Interviewer: The target is RimM, a ribosome maturation factor from Helicobacter, possibly just one domain of it. The site is a patch of strands with adjoining loops and helical residues, mixing basic and hydrophobic side chains.

The target sequence is: MQVDDLLVVGRLGRSMGLLGGLKLFLQSDCLECLVAKARVYAYTPLSPVHALTIKNYNHDLALIFFEEITSKEQAKLLTLHTLAMSQEETLKYCHLQEGEFLYCQLLNLEVLDGEEVLGRVANIERLAGTDYLYVQTPKKLFLIPYIDAYILHTDLENRRIYTQHARGLLEQS

The starting antibody Fv is: VH: QVQLVQSGAEVKKPGASVKVSCKASGYTFTDYYINWVRQAPGQGLEWMGEIGPGDDDIYYDEKFQGRVTMTRDTSISTAYMELSRLRSDDTAVYYCARARSGQDEGMDYWGQGTTVTVSS VL: DIQMTQSPSFLSASVGDRVTITCRASQSVSDALAWYQQKPEKAPKRLIYKASSLQSGVPSRFSGSGSGTEFTLTISSLQPEDFATYYCQQDMVEYITFGQGTKLEIK

Modelled complex:
Amino acid sequence: MQVDDLLVVGRLGRSMGLLGGLKLFLQSDCLECLVAKARVYAYTPLSPVHALTIKNYNHDLALIFFEEITSKEQAKLLTLHTLAMSQEETLKYCHLQEGEFLYCQLLNLEVLDGEEVLGRVANIERLAGTDYLYVQTPKKLFLIPYIDAYILHTDLENRRIYTQHARGLLEQS
Amino acid sequence: QVQLVQSGAEVKKPGASVKVSCKASGYTFTDYYINWVRQAPGQGLEWMGEIGPGDDDIYYDEKFQGRVTMTRDTSISTAYMELSRLRSDDTAVYYCARARSGQDEGMDYWGQGTTVTVSS
Amino acid sequence: DIQMTQSPSFLSASVGDRVTITCRASQSVSDALAWYQQKPEKAPKRLIYKASSLQSGVPSRFSGSGSGTEFTLTISSLQPEDFATYYCQQDMVEYITFGQGTKLEIK
Repeated sequence: MQVDDLLVVGRLGRSMGLLGGLKLFLQSDCLECLVAKARVYAYTPLSPVHALTIKNYNHDLALIFFEEITSKEQAKLLTLHTLAMSQEETLKYCHLQEGEFLYCQLLNLEVLDGEEVLGRVANIERLAGTDYLYVQTPKKLFLIPYIDAYILHTDLENRRIYTQHARGLLEQS
Repeated sequence: QVQLVQSGAEVKKPGASVKVSCKASGYTFTDYYINWVRQAPGQGLEWMGEIGPGDDDIYYDEKFQGRVTMTRDTSISTAYMELSRLRSDDTAVYYCARARSGQDEGMDYWGQGTTVTVSS
Repeated sequence: DIQMTQSPSFLSASVGDRVTITCRASQSVSDALAWYQQKPEKAPKRLIYKASSLQSGVPSRFSGSGSGTEFTLTISSLQPEDFATYYCQQDMVEYITFGQGTKLEIK
């Protein structure tokens, strides 16, 4: 639902101080999005989504403040919540170069080798400095490095990733 | 040279109170939380609560809410923990330990411990 | 509350052995995890903070790893002074909790 469209920024920890500060354990590469006025959402699997506005983020202390949260008592209610941001809000602040994509843009895209559909992107992970696509086929999950040796073209409009030599990676898995 | 020096051992009867002191030196006292942790004989570590860096910045573990009071006197860099309505299962070594304000790094320096024995 | 479960509770090992102690959290604590060593009748001593950062003055044979719900403390080559009780501790949330401890003894 609305949660499914959100990009996770991190997880909120304990409250710190008396003015509504919360520890933020980051899970996102885009630190530029942690700016005043940015719109975010806090939630748990069992709670309603709380819309919040970033007041400021103290990078040295990993301490985030929201305009709506001004006391320790209010802050404690958000401990252990996931903090997330819409794709649209993220794109306002995250400076993507030509040919770069957010991981969420690549999820569920069909992966093709020539005319053959191999599967769909189930997950992306960065391993040893390289992004890897986890591709779910009808039988199993296999990995494709997201590099020019294998990736010809990523077509977000048609929701496809065109590859070369990826069939061999599947057979070797 | 960071040091936390606690007051001496106490023997108490059930129903009494005990107040343990923890004198800090070698650092800026108001930059740190003071935590209180106890350890019953043969048992593990049990967190009781924290105070600081401000006087009203106090959090007690639920098990001790209503029986524990944590205070401090910044003019002498000293923290206090008072436990009331003592019972025999409060027999333990009580430690103070500091934690850096704004950090989630645990407790880097500990006092030597204060043995409190509760017996009739 | 977030429960911290250590395994094993008791470990017998020889000098020179590689030793691994595991700590599991009942829910994610990210990297907000510390490891302590406690010798008999002494206060605990912090070894590791933020899951993997070595405290200044602690020998490099100690290392920590993990995040989220599963963490390990490793001693690469056990020394005589390493026989002690070890505790993990989370401070992700307001309530700080410790593991039950792992007693490491000479075989």

How should we read the results?

Designer: Every structure and binding outcome here is computed, and none is measured. Each trial is compared with the working design, the best so far. Numbering is sequential along each chain and follows no antibody scheme.

Interviewer: Does light-chain M92G improve binding to the target?

Designer: No, it makes predicted binding far worse. This CDR-L3 methionine lies against target R11, G13, F25 and L80, and shares a backbone hydrogen bond with target R14. Glycine leaves no reliable pose, probably because the side-chain packing is gone.

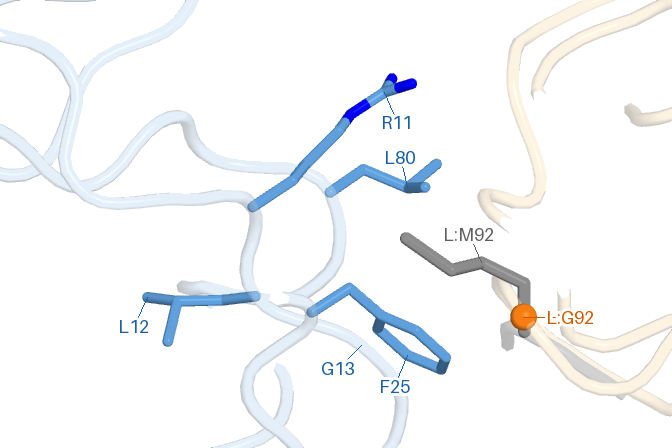
Light-chain M92G, overlaid on the earlier pose, is shown with the old side chain gray, the new residue orange, and target R11, G13, F25 and L80 blue. Here and below, any dashes link polar atoms that lie close in one sampled model; a bond that most other predictions lack is treated as absent in the text.

Interviewer: Is heavy-chain D56A with light-chain S28R a gain or a loss, in your view?

Designer: A loss, as modelled. The alanine rests against target L18, which the aspartate only grazed. The arginine keeps serine's backbone hydrogen bond to target R11 but brings like charges together. Repulsion may be the cost, though neither mutation is isolated.

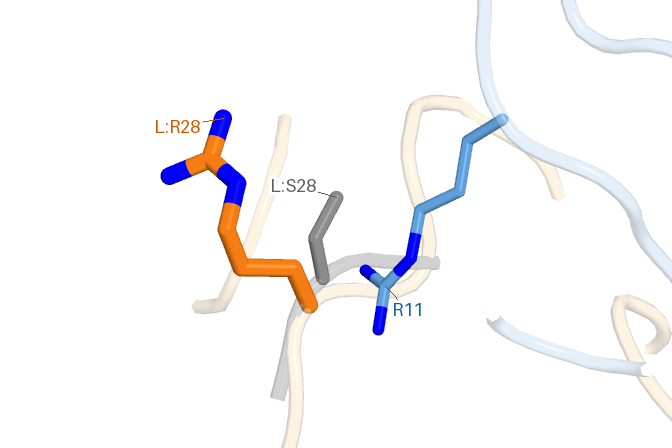
Light-chain S28R is shown beside target R11.

Interviewer: Quick check on light-chain E94G: gain, loss, or wash?

Designer: A large predicted loss. The glutamate forms a salt bridge with target R14, hydrogen-bonds to target S15, including its backbone, and leans on target K76. Glycine has no side chain to do that work, and the binder's placement becomes uncertain.

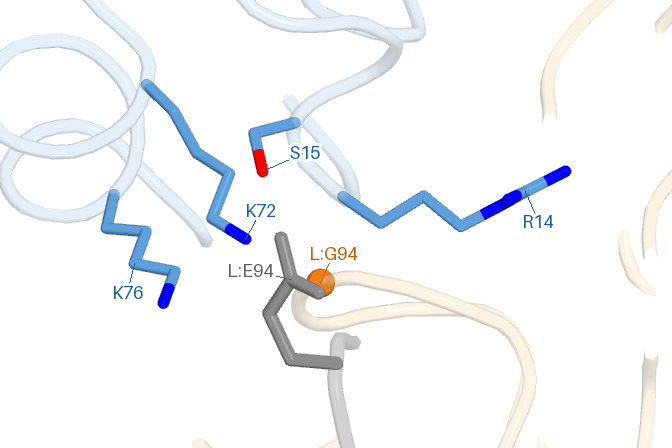
Light-chain E94G is shown with target R14, S15, K72 and K76.

Interviewer: Does heavy-chain Q103L with light-chain E94F improve binding?

Designer: No, predicted binding is worse. Heavy-chain 103 stays marginal. Phenylalanine lies against target R14 and K76 but cannot supply glutamate's salt bridge or hydrogen bonds. New contacts elsewhere, including heavy-chain backbone hydrogen bonds to target K72, apparently do not compensate.

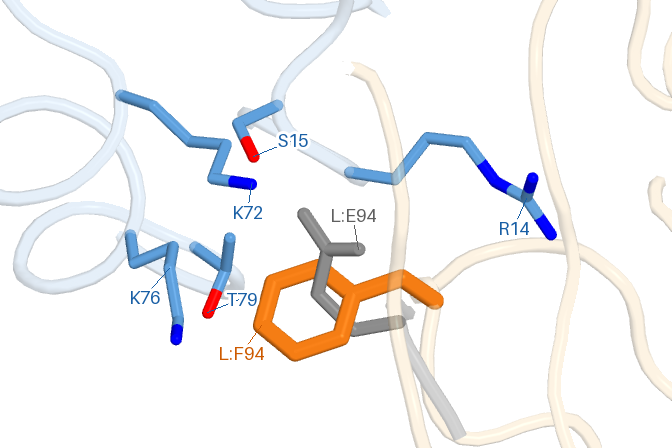
Light-chain E94F is shown with target R14, S15, K72, K76 and T79.

Interviewer: Would you call light-chain V93W with E94Y a gain or a loss?

Designer: A large loss in the prediction, with no dependable pose. The valine sat against target T79 and L80, next to glutamate's polar network. Two aromatic rings may crowd that stretch while also removing the salt bridge.

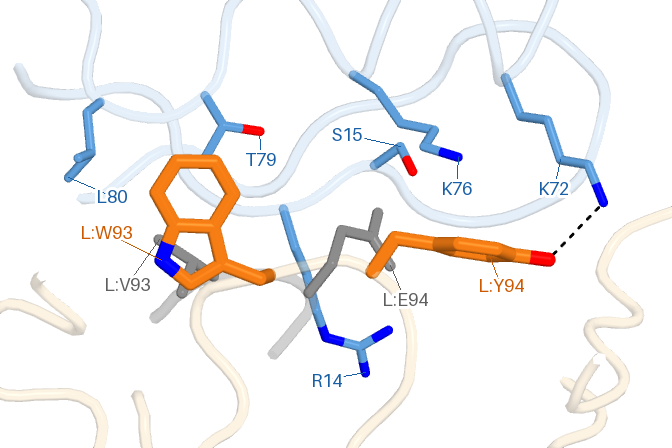
Light-chain V93W and E94Y are shown with target R14, S15, K76, T79 and L80.

Interviewer: Heavy-chain Q103T with light-chain M92Y: gain, loss, or wash?

Designer: A large computed loss, leaving the complex unresolved. The glutamine only brushed target M16 and K23, so suspicion falls on the rigid tyrosine, which may not fit where flexible methionine does. The pair cannot settle that.

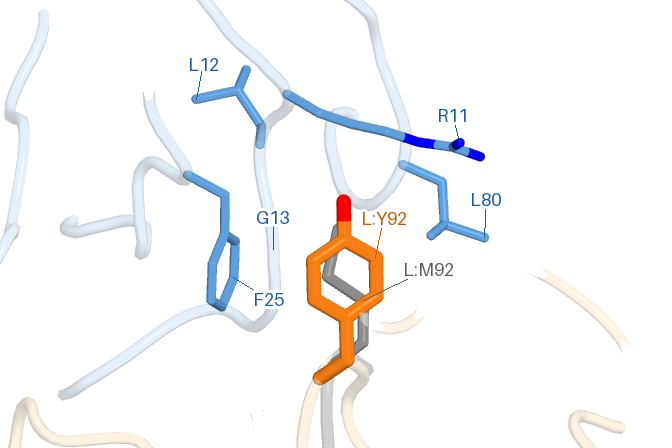
Light-chain M92Y is shown with target R11, G13, F25 and L80.

Interviewer: Does light-chain M92V with V93S improve binding?

Designer: No, it is predicted to be far worse, and no trustworthy pose emerges. Valine lacks methionine's reach toward target F25, and serine puts a polar group where valine met target T79 and L80. Either could contribute.

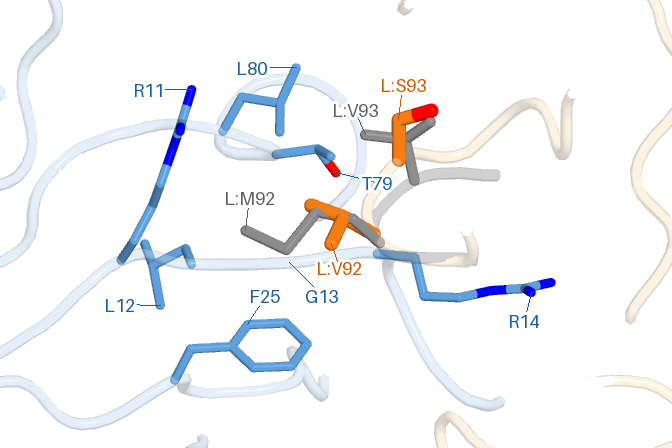
Light-chain M92V and V93S are shown with target R11, R14, F25, T79 and L80.

Interviewer: Is light-chain V93Y alone a gain or a loss?

Designer: A large predicted loss. Valine's contacts with target T79 and L80 give way to an uncertain placement. With only one mutation involved, I infer that this position has little room for a ring.

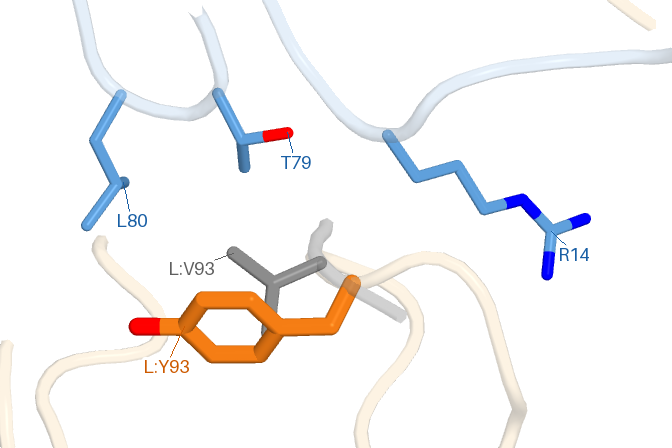
Light-chain V93Y is shown with target R14, T79 and L80.

Interviewer: Quick check on light-chain Q27F with A32R: gain, loss, or wash?

Designer: A large loss, as computed. In CDR-L1, the glutamine only skimmed target R11 and L80, while the alanine sat against target F25. A long, charged arginine may suit that spot poorly, but without a credible pose or separate variants, the cause stays open.

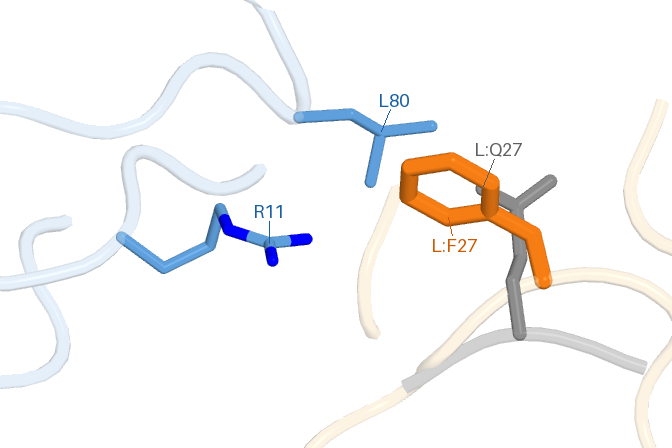
Light-chain Q27F is shown with target R11 and L80.

Interviewer: Does light-chain M92I improve binding?

Designer: No, it makes modelled binding worse. Isoleucine keeps the backbone hydrogen bond with target R14 and still meets target F25 and L80, but loses the packing against target R11 and G13. Hydrophobicity alone seems insufficient, and methionine's long, unbranched shape probably matters.

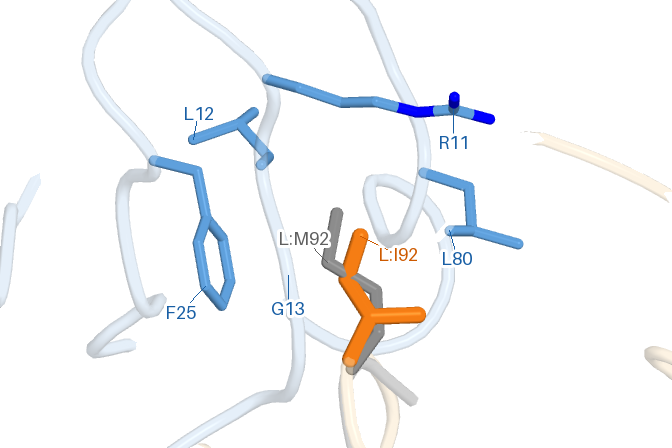
Light-chain M92I is shown with target R11, G13, F25 and L80.

Interviewer: How do you read heavy-chain D104G with light-chain M92G, gain or loss?

Designer: A large predicted loss, with no settled pose. The aspartate lay against target K23 and F25, and both its side chain and methionine's are removed. Light-chain M92G is already far worse alone, so this says little about the aspartate.

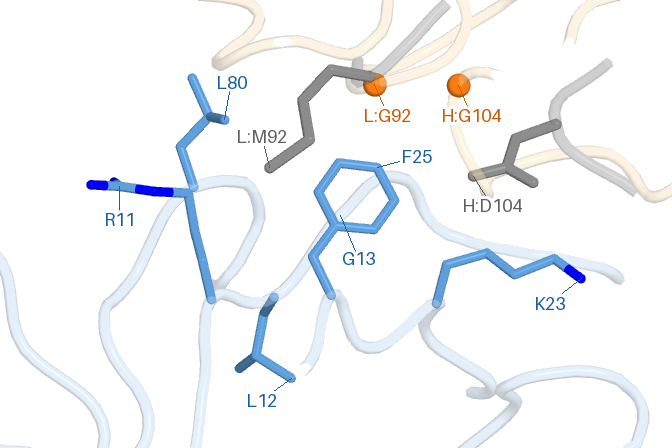
Light-chain M92G and heavy-chain D104G are shown with target R11, K23, F25 and L80.

Interviewer: Light-chain V93A: gain, loss, or wash?

Designer: A predicted gain, and it becomes the working design. Alanine keeps contact with target L80 and gives up target T79. Meanwhile, light-chain I2 reaches target L80, light-chain Q27 hydrogen-bonds to target R11, and heavy-chain D57 settles against target K72. The smaller side chain may let its surroundings fit more closely.

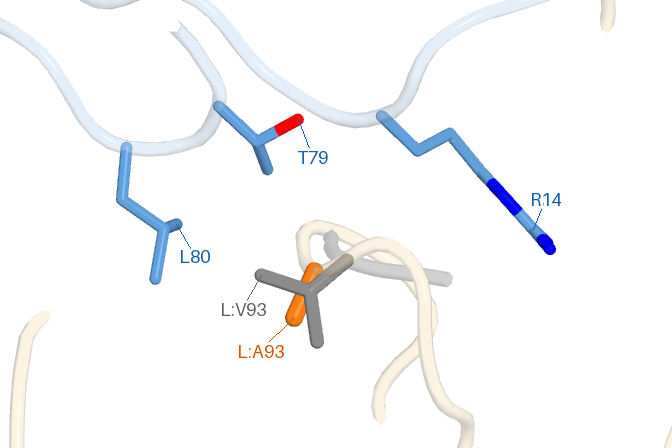
Light-chain V93A is shown with target R14, T79 and L80.

Interviewer: Does heavy-chain S101Y with light-chain S30F improve binding?

Designer: Yes, in the prediction, and both are carried forward. Tyrosine lies against target M16, which serine hardly reached. Phenylalanine keeps the contact with target F25 and extends to target R11 and Q27. Heavy-chain D57 gains a hydrogen bond to the target G17 backbone, while light-chain S28 loses its bond to target R11. Both rings plausibly cover more surface, but neither can take sole credit.

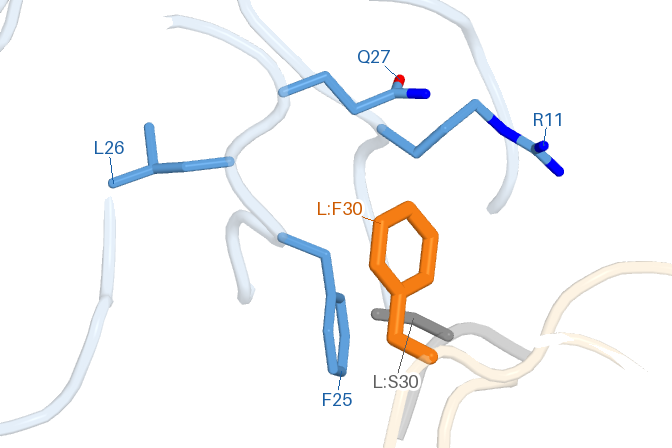
Light-chain S30F is shown with target R11, F25, L26 and Q27.

Interviewer: Is heavy-chain G102S a gain or a loss, in your view?

Designer: Seemingly neither; a predicted wash, so the working design keeps glycine. Its backbone hydrogen bond to target K23 gives way to serine's faint contact with target M16 and K23, and heavy-chain Y33 loses target M16. Heavy-chain Q103 and D104 gain contact with target R14 and K23 respectively, which may balance things.

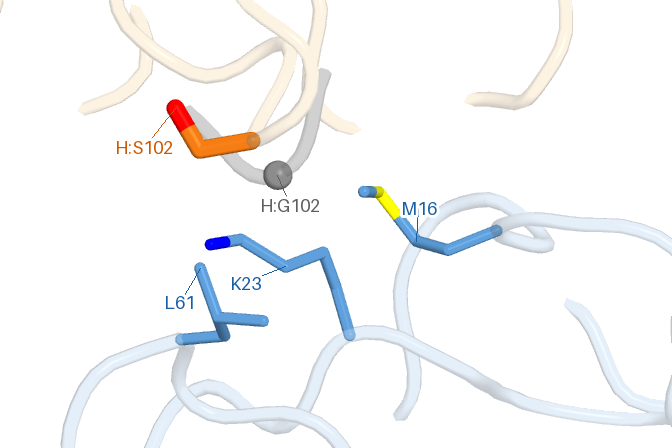
Heavy-chain G102S is shown with target M16, K23 and L61.

Interviewer: Quick check on heavy-chain I58Y with light-chain M92Q: gain, loss, or wash?

Designer: A computed loss. Heavy-chain 58 remains peripheral. Glutamine keeps the backbone bond with target R14 and contact with target F25, but trades target R11 for L80. Light-chain D91 also gains a salt bridge with target R14. The contacts do not clearly explain the loss, though a polar amide may suit this patch less than methionine does.

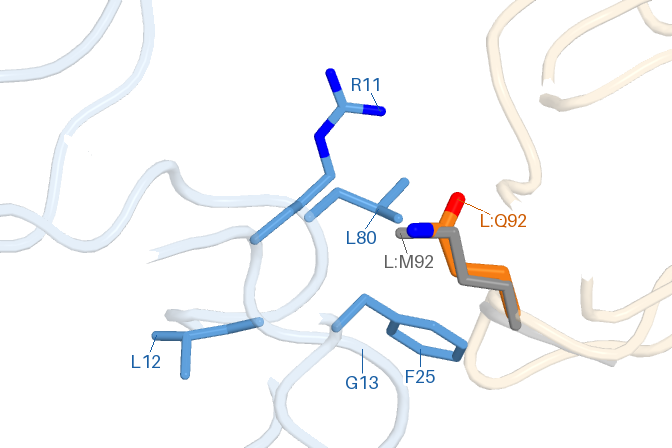
Light-chain M92Q is shown with target R11, G13, F25 and L80.

Interviewer: Does light-chain E94N with Y95S improve binding?

Designer: Yes, predicted binding improves, and both join the working design. Going into this trial, glutamate's salt bridge is with target K72. Asparagine gives that up, keeps the hydrogen bond to the target S15 backbone, and adds one to target T79 and a backbone bond to target R14. Tyrosine only grazed target L80, and serine makes no lasting contact. Light-chain Q27 loses its bond to target R11. The shorter amide may fit better, but the serine could also help by reshaping the loop.

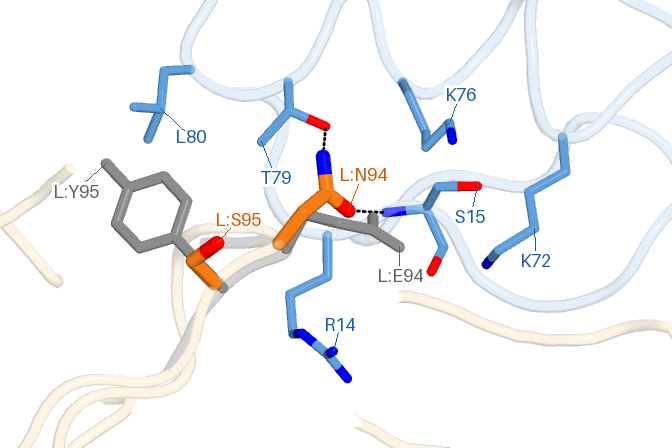
Light-chain E94N and Y95S are shown with target R14, S15, K72, T79 and L80.

Interviewer: Which design ranks best overall?

Designer: The one carrying heavy-chain S101Y and light-chain S30F, V93A, E94N and Y95S. It is predicted to bind far better than the start, with a confidently modelled interface.

Its sequence is: VH: QVQLVQSGAEVKKPGASVKVSCKASGYTFTDYYINWVRQAPGQGLEWMGEIGPGDDDIYYDEKFQGRVTMTRDTSISTAYMELSRLRSDDTAVYYCARARYGQDEGMDYWGQGTTVTVSS VL: DIQMTQSPSFLSASVGDRVTITCRASQSVFDALAWYQQKPEKAPKRLIYKASSLQSGVPSRFSGSGSGTEFTLTISSLQPEDFATYYCQQDMANSITFGQGTKLEIK

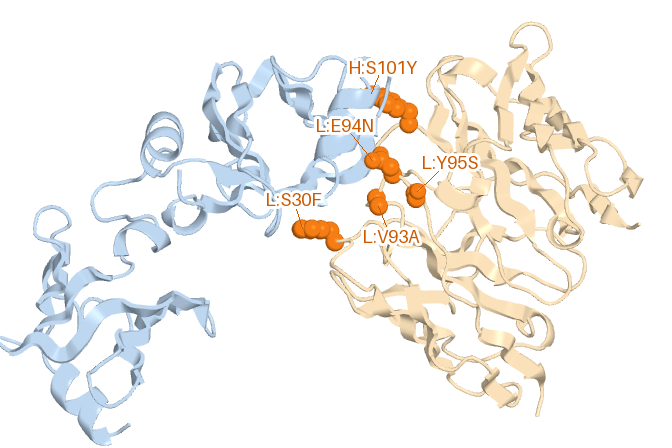
The whole final complex is shown with the target pale blue, the binder pale orange, and side chains that differ from the start as orange spheres.

Interviewer: What does this target want from a binder?

Designer: The predictions favor a CDR-L3 that hydrogen-bonds through its backbone to target R14. They prefer methionine at light-chain 92, against target R11, G13, F25 and L80, a small alanine at light-chain 93, and a hydrogen-bonding side chain at light-chain 94, where asparagine ranks best when paired with light-chain S95.

Around that core, they favor aromatics together at light-chain 30, over target F25, and heavy-chain 101, over target M16, L61 and L63. Heavy-chain E50 and D57 form salt bridges with target R14 and K72, and heavy-chain Y33 and Y59 meet target M16 and K76, though no trial tests those four.

The predictions disfavor every tested replacement of light-chain M92, rings at light-chain 93 or 94, and glycine at light-chain 94. On evidence from paired mutations only, they also argue against arginine at light-chain 28 or 32, beside target R11 and F25.